# Substitutions in a minibinder against a helix-turn-helix regulator

A phenylalanine on one of the target's helices is the most distinctive residue of this site, offering a large nonpolar ring among small, polar serines and a threonine. The target is a helix-turn-helix transcriptional regulator from Pseudomonadota, and the binder is a 75-residue minibinder with two helices.

Target sequence: MSWDTLCESVCPIARSLSIVGDRWTLLIMREISLGVRRFDDIQAQTEMSSFLLSTRLKALEKEGVLERRLYCERPKRFEYFATGKGKELDAVLLALRSWGMRWGGFDPLDDPAVKLISKRTGEEITAEWSPAPQDMPFTFNAVESTLSEKFIAEREARNSQFRADKRSAKTANPVKE

Starting binder: SDKMTKEDLKEFLSEKFDLAETFTSEVKELLKEAAKAGNKGRVKNILSEYKDMLEDFVEDVTDVVKDYIEQNADD

In silico complex, binder last:
């Protein structure tokens, strides 16, 4: 079965995978959910090549999962936002988080990378948390998020490495006269 | 400020040309891999996506230069 034919399957999981079934799309959506909006900032955290990220962002726009919004008119500059369709993937990200917390080899005494507190109940959303009917459909707007010190450090290291690599590429390819 | 400065224009162009150079380098490597594997369909897809990105590059550069010229035409 080719990837191109998944979008025509009678199975909803197969159809979903035609959109999100690569290793990068749900990482992009994680970054969007964390408030990351700009191409270079998404690239730094996902470690994607520029070509791959450009291709995936165009595909997600075409599928109506992401939209671009103008934030500067002169010159025109855009940020990426999840649409309503895209925000419905927040529940998928939460399920992956829960599964990863249980099976990812984490020390149960360590803080999660992103600590989530329900705005409605004040309870921590753990790997065992189950939504009430009022929590559905889930989006991350319903929670307060706090990144652990380890995750902040990991993200800062990725940003620093990305900027260092970009500077090195410029000195290796000087501007032509 | 309300106007695109000369520095804003230079920064935007630098970003777009750097990205286009990066695209070209990455496409070169992807084409080598696809050709080694004998995957003609992948080669065609890579070139199609590269063409689309080059068209976006030309459009972005054209638009920003036109906007800068028009902004300063009243001076």
């Amino acid at each position: 079965m080719s990837w191109d034919t998944l979008c025509e399957s009678v199975c909803p999981i197969a159809r979903s995978l035609s959109i999100v079934g690569d290793r990068w799309t749900l990482l992009i959506m994680r970054e969007i959910s964390l408030g990351v909006r700009r191409f270079d900032d998404i690239q730094a955290q996902t470690e994607m090549s520029s070509f791959l990220l450009s291709t995936r962002l165009k595909a997600l726009e075409k599928e109506g999962v992401l939209e671009r919004r103008l934030y500067c008119e002169r010159p025109k500059r855009f940020e990426y936002f999840a649409t309503g369709k895209g925000k419905e993937l927040d529940a998928v990200l939460l399920a992956l988080r829960s599964w990863g917390m249980r099976w990812g080899g984490f020390d149960p005494l360590d803080d999660p990378a992103v600590k989530l507190i329900s705005k409605r109940t004040g309870e921590e959303i753990t790997a065992e948390w189950s939504p009430a009917p009022q929590d559905m459909p889930f989006t991350f707007n319903a929670v307060e998020s706090t990144l652990s010190e380890k995750f902040i450090a990991e993200r800062e290291a990725r940003n620093s490495q990305f900027r260092a690599d970009k500077r090195s590429a410029k000195t290796a390819n000087p501007v032509k006269e | 400020s309300d106007k695109m400065t000369k520095e804003d224009l230079k920064e935007f162009l630098s970003e777009k040309f750097d990205l286009a150079e990066t695209f070209t380098s990455e496409v070169k490597e992807l084409l080598k891999e696809a050709a080694k594997a004998g995957n003609k369909g992948r080669v065609k897809n890579i070139l199609s996506e590269y063409k689309d990105m080059l068209e976006d590059f030309v459009e972005d550069v054209t638009d920003v230069v036109k906007d800068y010229i028009e902004q300063n035409a009243d001076d």

All structures and outcomes here are computed, so each ranking reflects a model's prediction of the interface rather than an experiment.

In the starting design, binder residues F23, E26, V27 and L30 of helix 1 join E49 and M53 of helix 2 around that phenylalanine, target F51. Binder M4, F12 and V64 rest against P75 in a target loop, while binder E15, D18 and D56 form salt bridges with target R77, K170 and K58, respectively. Each mutant is made from the baseline, the best binder so far, and compared with it.

1. What happens when E15Q turns a glutamate in helix 1 into its neutral amide? The mutant ranks lower, and the baseline stands. The salt bridge to target R77 becomes a hydrogen bond, which probably holds a positive arginine less well than an opposite charge does. Elsewhere, binder L19 meets target F39 and binder I46 meets target F51, while binder E26 stops packing against that ring.

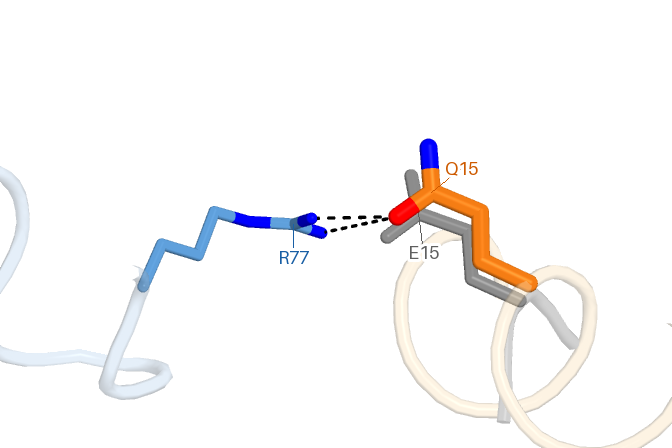
Close-up of E15Q, with the old side chain in gray, the new one in orange and target R77 in blue. Only one of the repeated predictions is pictured each time, with dashes for its possible hydrogen bonds; the text goes by what most predictions agree on, which may be fewer bonds.

2. How does F23H, which exchanges one ring for another in helix 1, affect the design? Predicted affinity falls sharply, so F23 stays. The phenylalanine lies against target S50, F51 and S54, whereas the histidine mutant cannot be placed reliably on the target. A reasonable inference is that the polar imidazole suits the space beside F51 poorly.

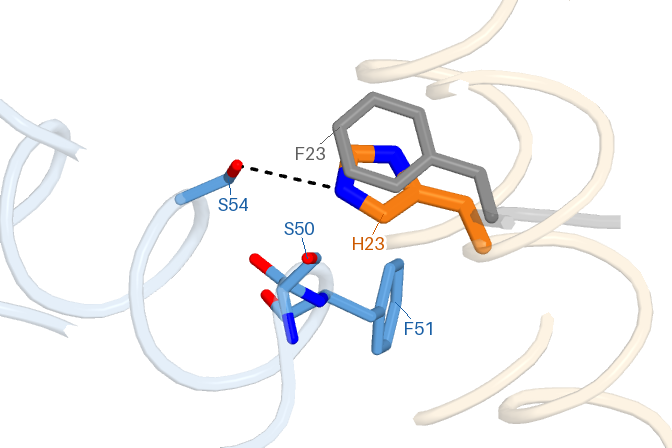
F23H is shown with target S50, F51 and S54.

3. What does E26N do, one turn further along the same helix? It brings a large predicted loss and is set aside. Binder E26 fits against target S49, S50 and F51 and hydrogen-bonds to the backbone of S50 and F51. Asparagine is shorter and uncharged, so it may be unable to keep those bonds, although the mutant's modelled position is too uncertain to show this.

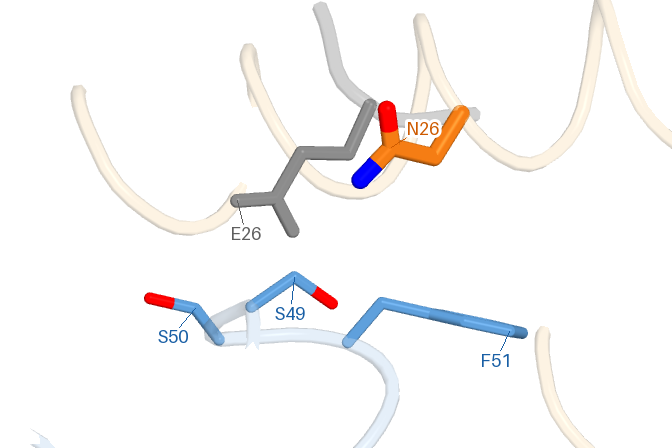
E26N is shown with target S49, S50 and F51.

4. Does the ranking move when I46Y puts an aromatic side chain into helix 2? It stays about level, and the baseline keeps I46. Both isoleucine and tyrosine only graze target F51. The larger side chain seems to be accommodated without adding useful packing.

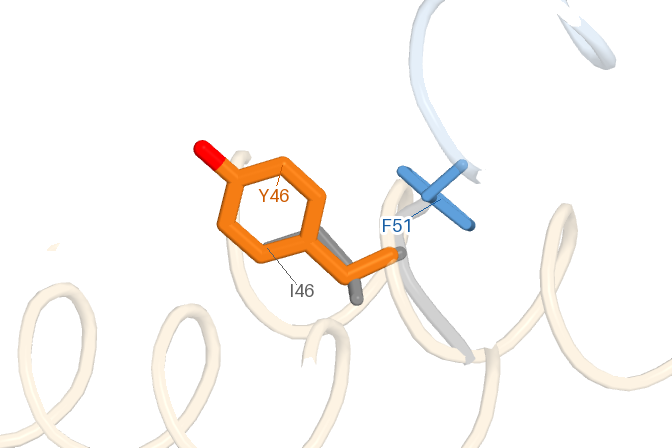
I46Y appears beside target F51.

5. How does the design respond to E49N, also in helix 2? By the model, this mutant is far less likely to bind, and it is dropped. Binder E49 leans on target F51 and T55, but the asparagine version yields no trustworthy arrangement for comparison. Since E49 has no salt bridge to the target, its contribution may come from the nonpolar stretch of its side chain, which asparagine shortens.

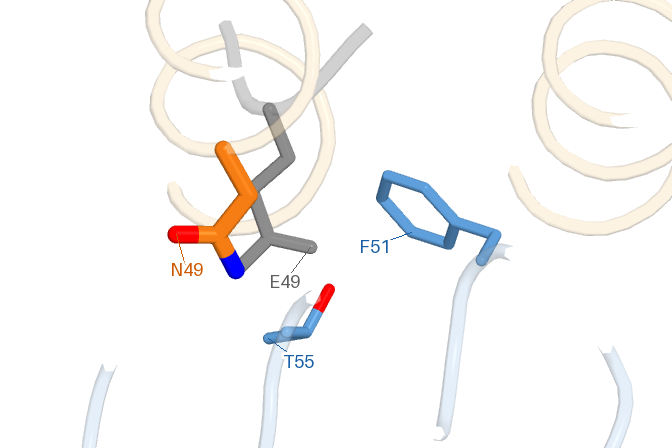
E49N is drawn with target F51 and T55.

6. What follows when M53F replaces a flexible methionine in helix 2 with a rigid ring? The modelled interaction gets much stronger, and this mutant becomes the baseline. M53 lies against target F51, S54 and T55, yet F53 merely brushes target K58, so its own contacts do not explain the gain. Binder L19 now packs against target F39, and binder I46 against target F51, suggesting that the helices settle differently. Those contacts also appear with the lower-ranking E15Q, however, so they are unlikely to be the whole reason.

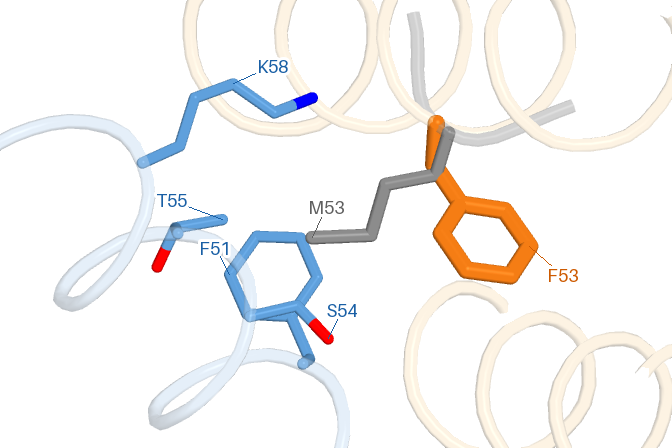
M53F is shown among target F51, S54, T55 and K58.

7. With F53 in place, what is the effect of F23V in helix 1? Predicted affinity rises, and V23 is carried forward. Valine keeps the contacts with target S50 and F51 but gives up S54, which binder F53 now reaches. The smaller side chain may leave room for the ring at position 53. Taken with F23H, this suggests that nonpolar character matters more here than an aromatic ring, though the two substitutions are made on different baselines.

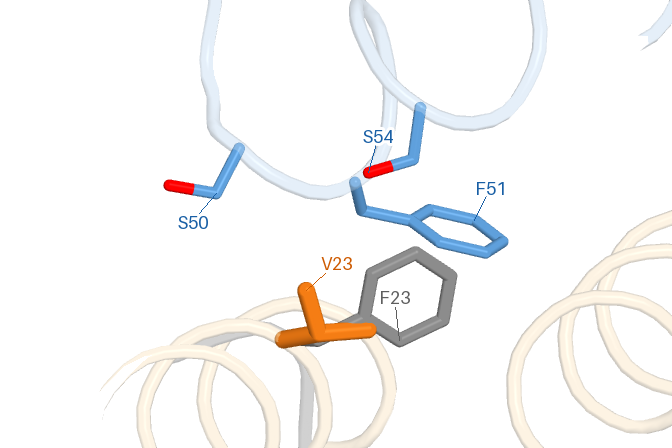
F23V is shown with target S50, F51 and S54.

8. What comes of pairing D2E, in the binder's opening loop, with E11F in helix 1? The mutant ranks far lower, and neither substitution is kept. Where D2 scarcely reaches target R74, E2 makes a backbone hydrogen bond to it. Where E11 skims target R77, F11 lies against both P75 and R77. Binder D8 and D56 also gain packing with target R74 and K58, respectively, and binder D60 forms a salt bridge with target R68, while binder V64 loses its packing against target P75. These mostly added contacts do not account for the loss, and neither substitution can be blamed alone.

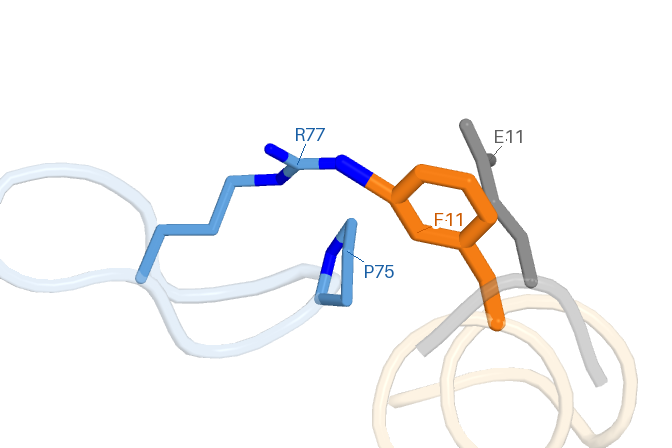
E11F is drawn with target P75 and R77.

9. How does E15Q fare on a baseline that now carries V23 and F53? The predicted loss is large, and E15 remains. This time the salt bridge to target R77 gives way to only a glancing contact. Binder E11 pairs with R77 instead, binder D56 gains packing against target K58, and binder M4 loses its packing against target P75. Both results for E15Q suggest that the charge at position 15 matters, and a nearby glutamate apparently cannot stand in for it.

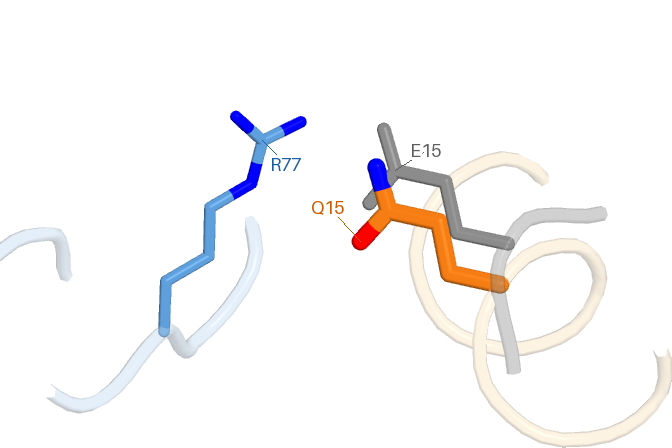
E15Q appears beside target R77.

10. What happens when E49L and V64A are made together in helix 2? The mutant is more likely to bind, by the model, and both substitutions enter the baseline. L49 keeps glutamate's contacts with target F51 and T55, while A64 retains only a trace of valine's contact with target P75. Leucine plausibly offers F51 a nonpolar surface without the cost of burying a charge, which would also fit the poor result for short, polar asparagine. Neither substitution is tested alone, so the credit belongs to the pair.

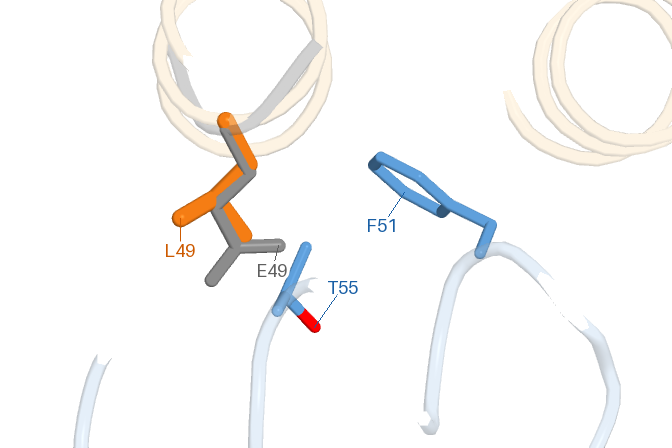
E49L is shown with target F51 and T55.

11. Does reversing a charge in helix 1 with K10E alter the prediction? Predicted affinity is essentially unchanged, and K10 stays. Neither lysine nor glutamate makes a lasting contact with the target, which probably explains why the sign of the charge matters so little here.

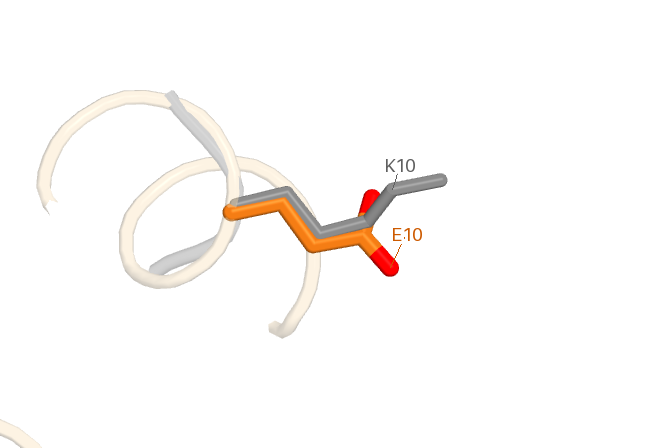
K10E is shown with no target residue near enough to draw.

12. What does the model make of D8L, which trades an acid for a nonpolar side chain early in helix 1? The mutant ranks alongside the baseline and is not adopted. Aspartate and leucine both make only faint contact with target R74 and P75. Added nonpolar surface presumably offers little when it does not pack closely.

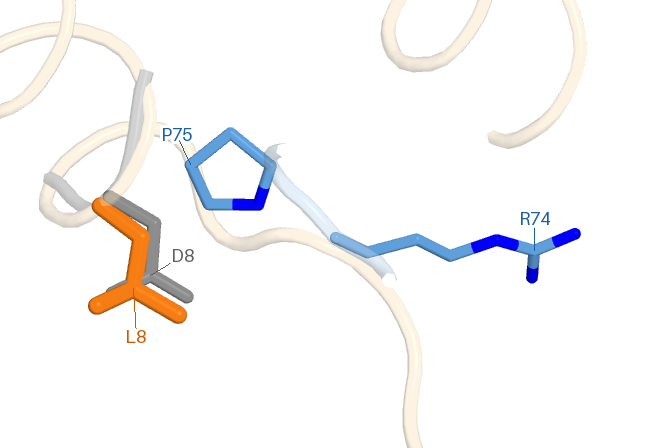
D8L is drawn with target R74 and P75.

13. How does E21N, which shortens and neutralizes a side chain in helix 1, compare? The modelled interaction is about as strong as before, so E21 is retained. The glutamate just reaches target N173, and asparagine has no consistent partner on the target. That marginal contact appears to be dispensable.

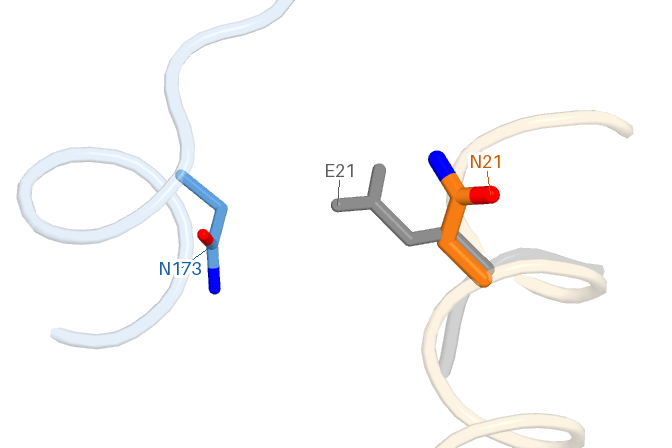
E21N is shown with target N173.

14. What is the result of A73P, in the loop at the binder's C-terminal end? There is no clear predicted gain or loss, and the baseline keeps A73. Neither residue holds a contact with the target, though nearby binder Q71 gains packing against target R74. Proline restricts the backbone and often disrupts helices, but a terminal loop can probably absorb it.

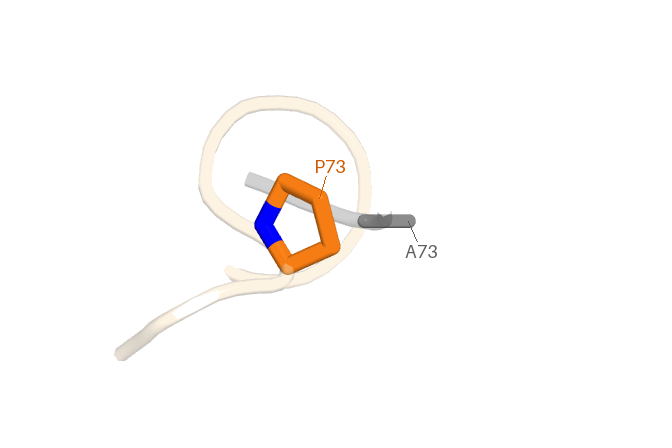
A73P is shown with the old binder laid onto the new pose and no target residue close enough to draw.

15. What happens when Y50A removes a large ring from helix 2? Predicted affinity holds roughly steady, and the substitution is not carried forward. Binder Y50 only skirts target F51, whereas alanine sits snugly against it. The smaller residue may permit a closer approach, but the added contact brings no evident advantage.

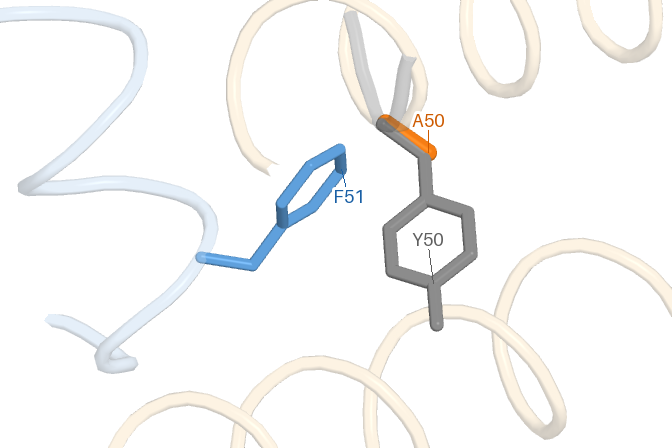
Y50A appears beside target F51.

The best design overall is mutant 10, which carries F23V, E49L, M53F and V64A. It ranks far higher than the starting design, and its interface is predicted with confidence.

Final binder: SDKMTKEDLKEFLSEKFDLAETVTSEVKELLKEAAKAGNKGRVKNILSLYKDFLEDFVEDVTDAVKDYIEQNADD

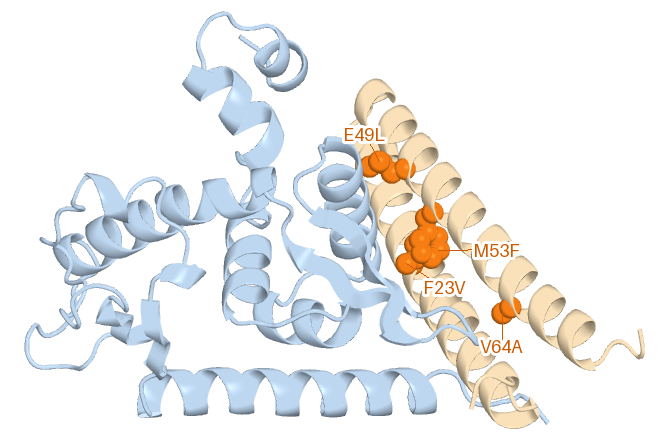
The whole final complex is shown with the target in pale blue, the binder in pale orange and the side chains that differ from the start as orange spheres.

The predictions favor a binder that surrounds target F51 with mostly nonpolar side chains, here V23, V27, L30, I46 and L49. Valine is preferred to phenylalanine at position 23 when F53 is present to cover target S54, and phenylalanine is strongly preferred to methionine at position 53. The support for leucine at 49 comes only in combination with A64. Further packing joins binder L19 to target F39, and binder M4 and F12 to the target loop around P75.

Around this packing, the predictions favor glutamate at binder position 26, to reach the backbone of target S50 and F51, and at position 15, to pair with target R77. The final model also has salt bridges from binder D18 and D56 to target K170 and K58, and a hydrogen bond from binder Q71 to target R74, though no substitution tests these. The changes tried at binder positions 8, 10, 21, 46, 50 and 73 make little difference. By the model, the things to avoid are histidine at 23, asparagine at 26 or 49, neutral glutamine at 15, and the combination of D2E with E11F.